Shaping a nanobody against a ribonuclease P protein

The starting design is a 121-residue nanobody that rests all three CDR loops on the ribonuclease P protein component of Candidatus Kaiserbacteria. Every structure and binding outcome here comes from computer prediction, with nothing measured.

Target sequence: MTRDVRLKRADVAAFGRPSKRFHGALFSLSVAPLPPVRQWAYACIVSKRVAGKATHRNRIKRRCREAARRSLKEFPPQKPAALVFRAKEAAGEATFADIDADVRALVDKIARTGYNLSQ

Starting nanobody: EVQLVESGGGLVQPGGSLRLSCAASGSISDILGMAWYRQAPGKGRELVAGIFIGGITAYADSVKGRFTISRDNAKNTLYLQMNSLRPEDTAVYYCAFLAFDDDYDGDRLYWGQGTLVTVSS

Modelled complex:
Amino acid sequence: MTRDVRLKRADVAAFGRPSKRFHGALFSLSVAPLPPVRQWAYACIVSKRVAGKATHRNRIKRRCREAARRSLKEFPPQKPAALVFRAKEAAGEATFADIDADVRALVDKIARTGYNLSQ
Amino acid sequence: EVQLVESGGGLVQPGGSLRLSCAASGSISDILGMAWYRQAPGKGRELVAGIFIGGITAYADSVKGRFTISRDNAKNTLYLQMNSLRPEDTAVYYCAFLAFDDDYDGDRLYWGQGTLVTVSS
Repeated sequence: MTRDVRLKRADVAAFGRPSKRFHGALFSLSVAPLPPVRQWAYACIVSKRVAGKATHRNRIKRRCREAARRSLKEFPPQKPAALVFRAKEAAGEATFADIDADVRALVDKIARTGYNLSQ
Repeated sequence: EVQLVESGGGLVQPGGSLRLSCAASGSISDILGMAWYRQAPGKGRELVAGIFIGGITAYADSVKGRFTISRDNAKNTLYLQMNSLRPEDTAVYYCAFLAFDDDYDGDRLYWGQGTLVTVSS
């Protein structure tokens, strides 16, 4: 058995891996449909290129998750959606206020574009 | 390097139960999804059950109500409780993790080597 296989579009959707991508100043946001078991789920990913120390990466992740939680409560998707936020290098030096603003803008953008209406 | 090891397969009578386990070793940071797939002889690999980001579970229609997927966050272990087993459940079962790999510095899909489940009288 190979330990690494090419991902198919269906496999990515099954894991909540995104099919559409939106860009903010500090994060990119990828969105995919979820099975109809929950309205949303989210994850925040921070690579070593953004922050070399694991404690620093974990801090950025926590700030991103909190901002996502608040924003999704305010602007929930109409259809089940998986949201994956990926920090850009600029996020490494960002304040919590900057992270909050960027995450909120991204969530607001998908709410206004009606991404979930086409599903 | 992340490795996945399945266990818990075997021979069981129709109506019986088995619990599959999949242990992950190595550096796993952010798990985007975990799933059990199965492949019966002469057939393609099919998704049986999955845990999506946020811990959200989903099941194939053929196993809903009989199988339960779960995880132990502390041990990076994925489980599949299989109840009311039928001959049609006979297959090699594979676990798969989609996760961000700190050493690779990117997303990776990891597969186990599989564990055989045979449901037969």

Numbering is sequential along each chain, not by an antibody scheme. In CDR1, D30 and L32 lie against the target's strand residue I45, and D30 forms a salt bridge with target K61. The binder's A35, F52, L98 and L109 gather around the target's helical F15. In CDR2, I53 covers target A41, Y42, A43 and A82, while I56 meets target V37. In CDR3, F100 rests on target I45 and S47, and D107 pairs with target R86. This design is the current lead, and mutations always refer to the binder.

What does D105N+L109Q do in CDR3? It performs about level with the current lead in silico and is not kept. N105 settles against target R49, which the aspartate only grazed, while Q109 gives up most of the leucine's contact with target F15. The gain and loss may cancel, or both may be minor.

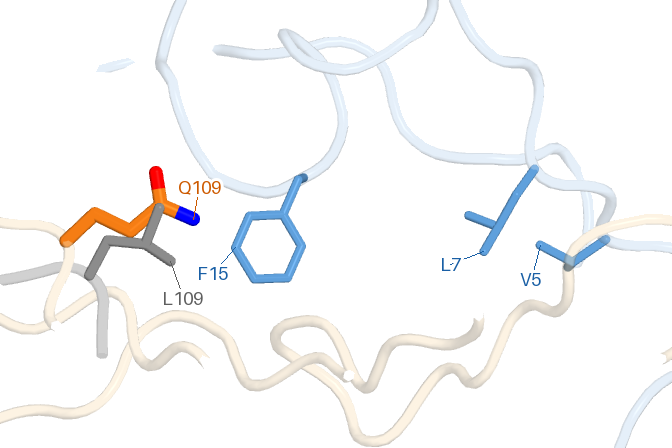
L109Q near target V5, L7 and F15, with the old side chain gray, the new one orange and target residues blue. Only one of the repeated predictions is pictured each time, with dashes for its possible hydrogen bonds; the description keeps to bonds found in a majority of the models.

How does I56T+L98S fare? The pair is predicted to diminish binding, and no reliable pose emerges. I56 in CDR2 had covered target V37, and L98 in CDR3 target F15. Smaller, hydroxyl-bearing side chains probably suit these greasy partners poorly, though either mutation could be responsible.

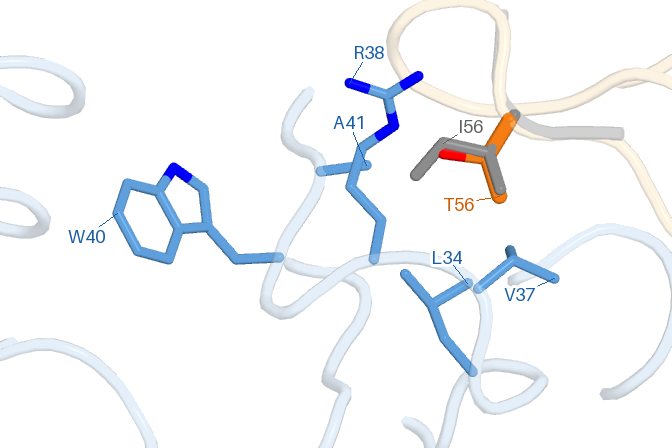
I56T overlaid on the earlier pose, near target L34, V37 and A41.

What happens with L32S+M34W in CDR1? This variant underperforms in silico and cannot be placed with confidence. Serine removes the leucine that lay across target I45 and V84, and tryptophan adds bulk where the binder's M34 only brushed target F15. Lost packing and crowding are both plausible causes.

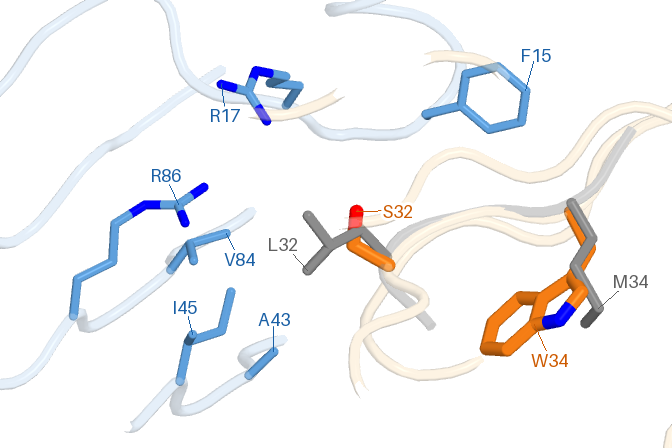
L32S+M34W overlaid on the earlier pose, near target F15, I45 and V84.

Does G55A, a single added methyl group in CDR2, matter? It is predicted to boost binding and becomes the current lead. The glycine had no stable partner, and alanine only skims target R3. So little contact hardly explains the gain; alanine may instead steady the loop by restricting its backbone.

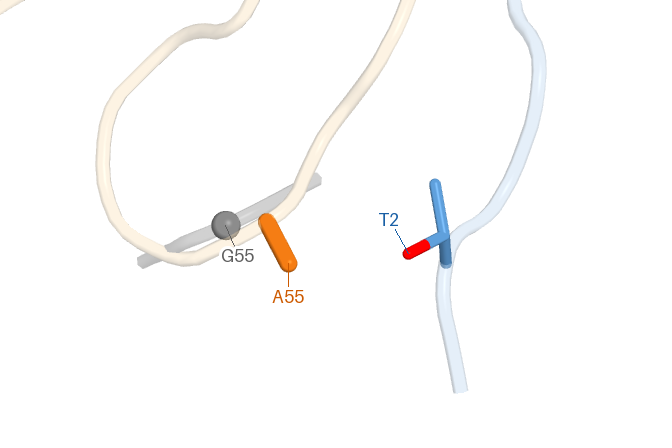
G55A beside target T2.

What comes of D30S+I56L? Predicted binding diminishes, with no dependable pose. Serine cannot reproduce the salt bridge from the binder's D30 to target K61 and offers less surface to target I45. Leucine stays hydrophobic but branches differently from the isoleucine that met target V37. This trial cannot separate their effects.

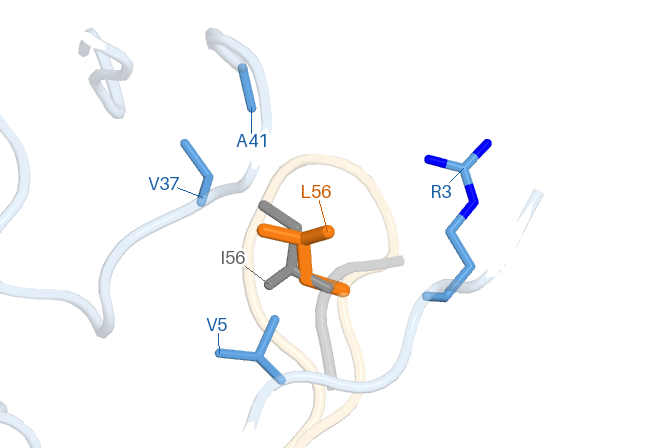
I56L with target R3, V5, V37 and A41.

And if the mutations are D30Q+D107S? The design underperforms badly in silico, and its placement is uncertain. The binder's D30 had paired with target K61, and its D107 with target R86. Neutralizing both at once plausibly removes too much attraction to this basic surface.

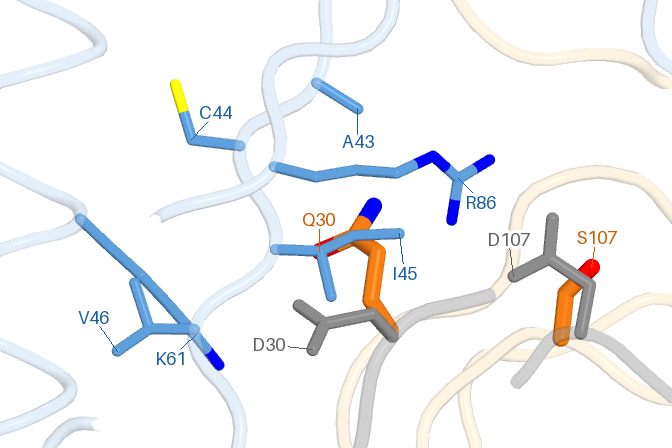
D30Q+D107S overlaid on the earlier pose, near target I45, K61 and R86.

How does CDR1 respond to S29E+D30N? The pair is predicted to boost binding greatly and takes over as the current lead. Where serine scarcely reached target K61, the longer, charged E29 forms salt bridges with both R57 and K61 on the target's helix. N30 stays against target I45 and trades the old salt bridge for hydrogen bonds to target K61 and the backbone of V46. Unlike aspartate, asparagine can donate hydrogen bonds as well as accept them, so this arrangement may satisfy both the charged helix and the nearby backbone. Elsewhere, the binder's F52 gains target V12 and its I56 gains target A41.

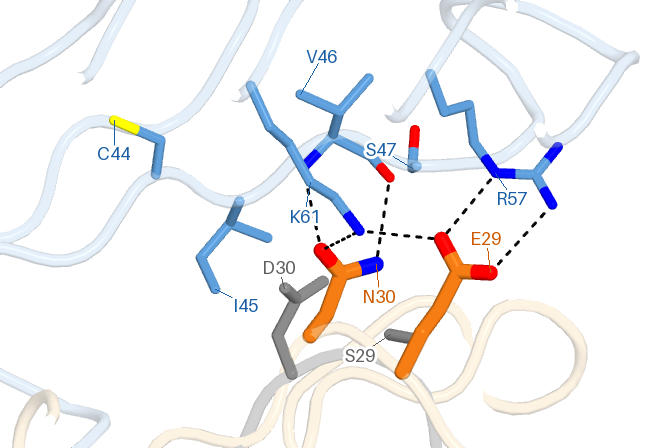
S29E+D30N with target I45, V46, R57 and K61.

What is the effect of N30D+F52Y? It sharply diminishes predicted binding, and the pose shifts. D30 regains the salt bridge to target K61 but loses the bond to the V46 backbone. In CDR2, F52 had nestled among target L7, V12, F15 and L34, whereas tyrosine, with its added hydroxyl, meets F15 and P35. The binder's L109 picks up target D11, but E29 loses its salt bridges and L32 leaves target V84. Either mutation might drive the rearrangement.

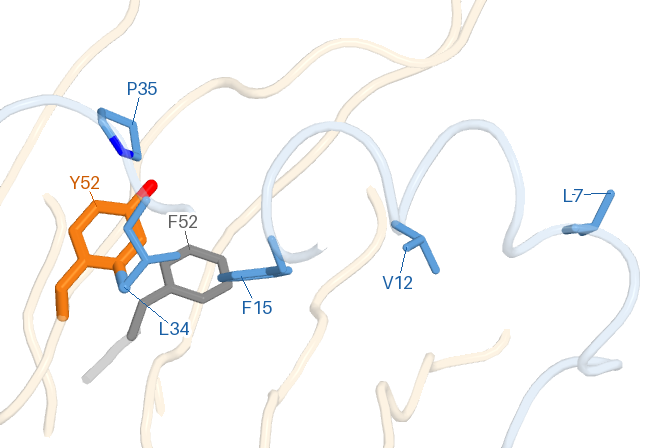
F52Y with target L7, V12, F15, L34 and P35.

Where does L32A+T57I leave the design? It underperforms by a wide margin in silico, without a trustworthy pose. Alanine is probably too short to cover target I45 and V84 as leucine did. In CDR2, isoleucine lacks the hydroxyl of T57, a residue that had hydrogen-bonded to the backbone of target R3.

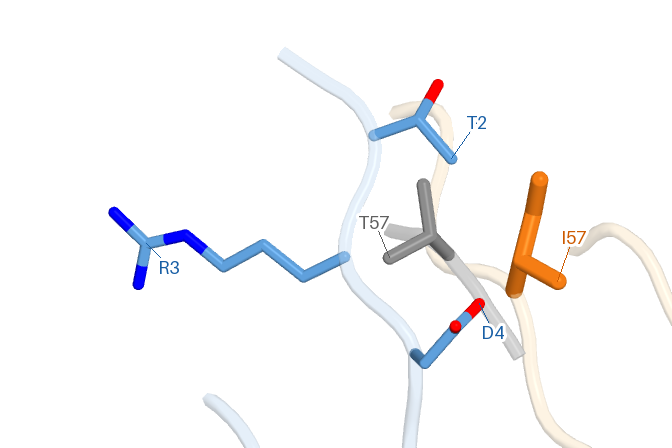
T57I beside target T2, R3 and D4.

What about G33A+T57I? This combination outperforms the current lead in silico and replaces it. Position 33 in CDR1 has no lasting target contact before or after, and I57 gives up the bond to the backbone of target R3. The binder's F52 also loses target L7, and its A58 loses target V5. Contacts do not explain the gain, which might come from loop shape. Since T57I is tolerated here, L32A looks the likelier culprit in the previous trial.

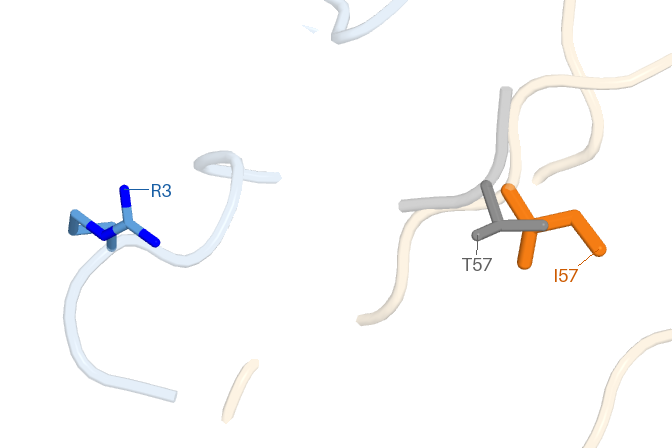
T57I beside target R3.

What follows from D102A+D105E in CDR3? A steep drop in binding is predicted. D102 had lain against target K48 and hydrogen-bonded to its backbone, while alanine only rests on target S47. D105 had a salt bridge with target R49, but the longer glutamate finds no steady partner, suggesting that charge alone is not enough. Despite new contacts with target V5 and R6, the binder also loses the link from E29 to target K61 and from N30 to target V46.

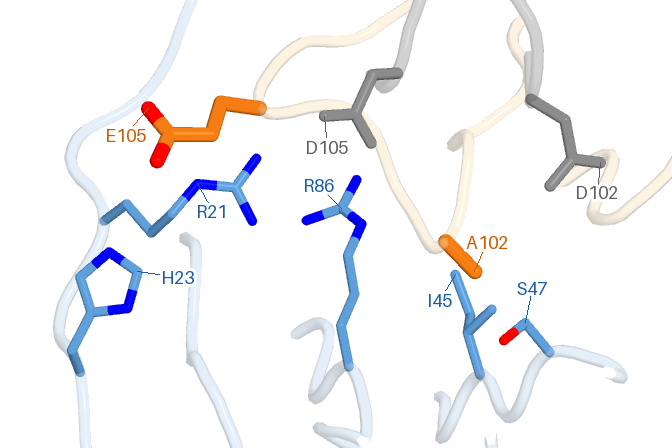
D102A+D105E, with the old binder overlaid on the new pose, near target I45, S47 and R86.

How does N30T perform on its own? It falls far below the current lead in silico. Threonine still touches target I45, but the hydrogen bonds to target K61 and the V46 backbone disappear, and the binder's I53 loses target A32. A short, branched side chain with a hydroxyl apparently cannot stand in for asparagine's amide.

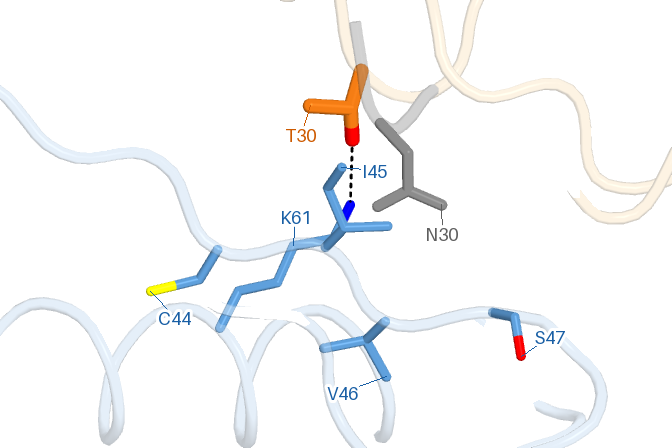
N30T with target I45, V46 and K61.

What does L98Q do in CDR3? It is predicted to diminish binding severely, leaving no confident placement. Leucine had pressed against target F15, and glutamine brings a polar amide to that aromatic ring. Together with the earlier variant carrying L98S, this suggests that the position needs a nonpolar side chain.

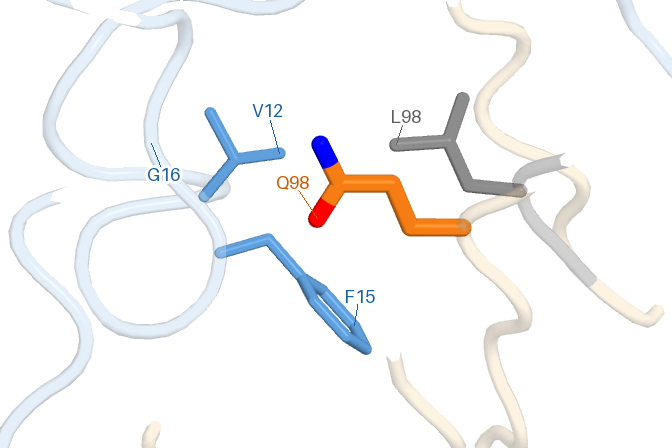
L98Q with target V12, F15 and G16.

How does the design take F52I+F100T? It underperforms heavily in silico, and the pose is unresolved. The binder's F52 had covered target V12, F15 and L34, and its F100 target I45 and S47. Smaller, beta-branched replacements may leave gaps at both patches, but the blame cannot be divided.

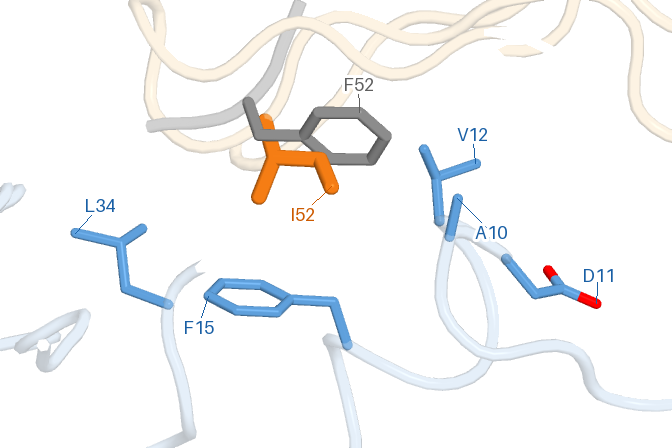
F52I with target V12, F15 and L34.

What changes with E29V+Y59F? Predicted binding diminishes. Valine forfeits the salt bridges from E29 to target R57 and K61 and finds nothing in return. In CDR2, F59 skims target V5 and L7 just as tyrosine did, and the binder's A58 regains target V5. The lost charge is the likelier cause, though it is not tested alone.

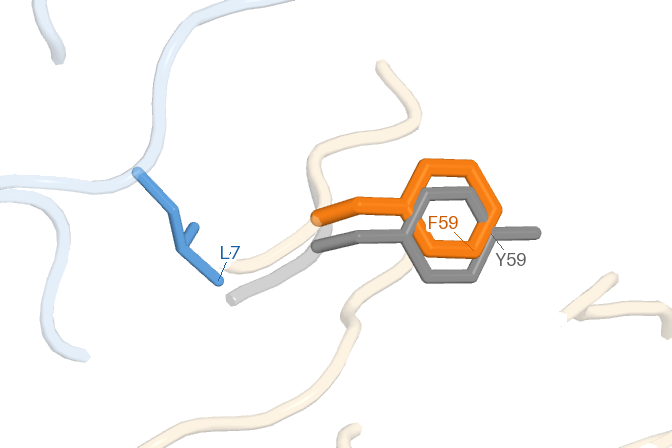
Y59F beside target L7.

How does F52L+Y59M compare in CDR2? Predicted binding is essentially unchanged, so the current lead stays. L52 keeps target F15 and exchanges V12 and L34 for L7, while M59 only brushes target D4 and V5 in place of V5 and L7. At least in this pairing, position 52 seems able to do without an aromatic ring.

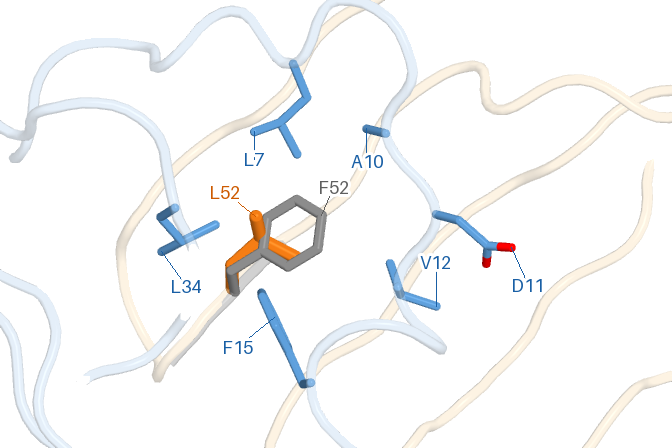
F52L with target L7, V12, F15 and L34.

What does N30D do by itself? It is predicted to diminish binding markedly. Aspartate keeps target I45 and forms a salt bridge with K61, but loses the hydrogen bond to the V46 backbone. The binder's I53 also loses target A32, and new contacts with target L7 and S47 do not compensate. Both aspartate and threonine miss that backbone bond, which suggests it is worth more here than an extra charge.

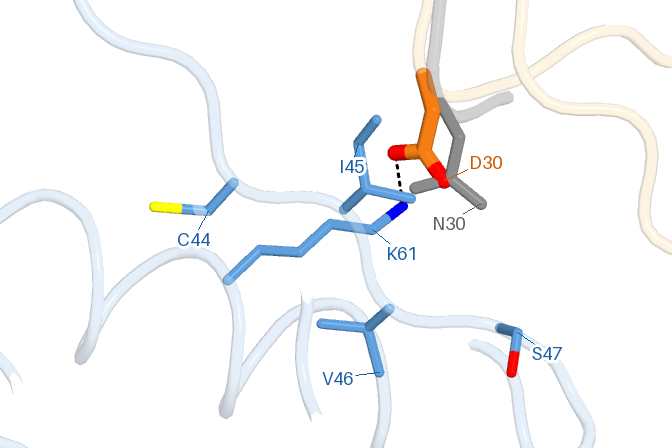
N30D with target I45, V46 and K61.

The best design overall carries S29E+D30N+G33A+G55A+T57I. It far outperforms the starting nanobody in silico, and its interface is predicted with confidence.

Final nanobody: EVQLVESGGGLVQPGGSLRLSCAASGSIENILAMAWYRQAPGKGRELVAGIFIGAIIAYADSVKGRFTISRDNAKNTLYLQMNSLRPEDTAVYYCAFLAFDDDYDGDRLYWGQGTLVTVSS

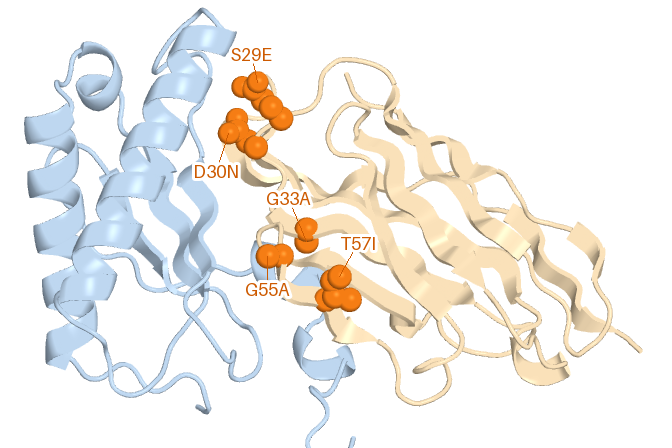
The whole final complex, with the target pale blue, the binder pale orange and side chains that differ from the start as orange spheres.

The predictions favor a binder that covers this target's hydrophobic patches and places polar groups precisely around them. Target F15 is best met by nonpolar side chains: leucine at binder position 98, phenylalanine or possibly leucine at 52, and I53, which also spans the neighboring strands. The binder's L32 and F100 cover target I45, and its I56 covers target V37 and A41, although these positions were changed only in paired trials. In the framework, binder Y37 meets target D11 and V12, and binder L47 meets target L7; neither was varied.

On the polar side, the best-supported choice is asparagine at binder position 30, bonding to target K61 and the V46 backbone. The predictions also favor glutamate at 29 for target R57 and K61, and keeping aspartates at 102, 105 and 107 for target K48, R49 and R86, though the variant with asparagine at 105 held level. Alanine is favored at 55, as is the pairing of A33 with I57, despite little direct contact. They weigh against a polar residue at 98, a small one at 32, aspartate or threonine at 30, and stripping away the acids that face the target's basic residues.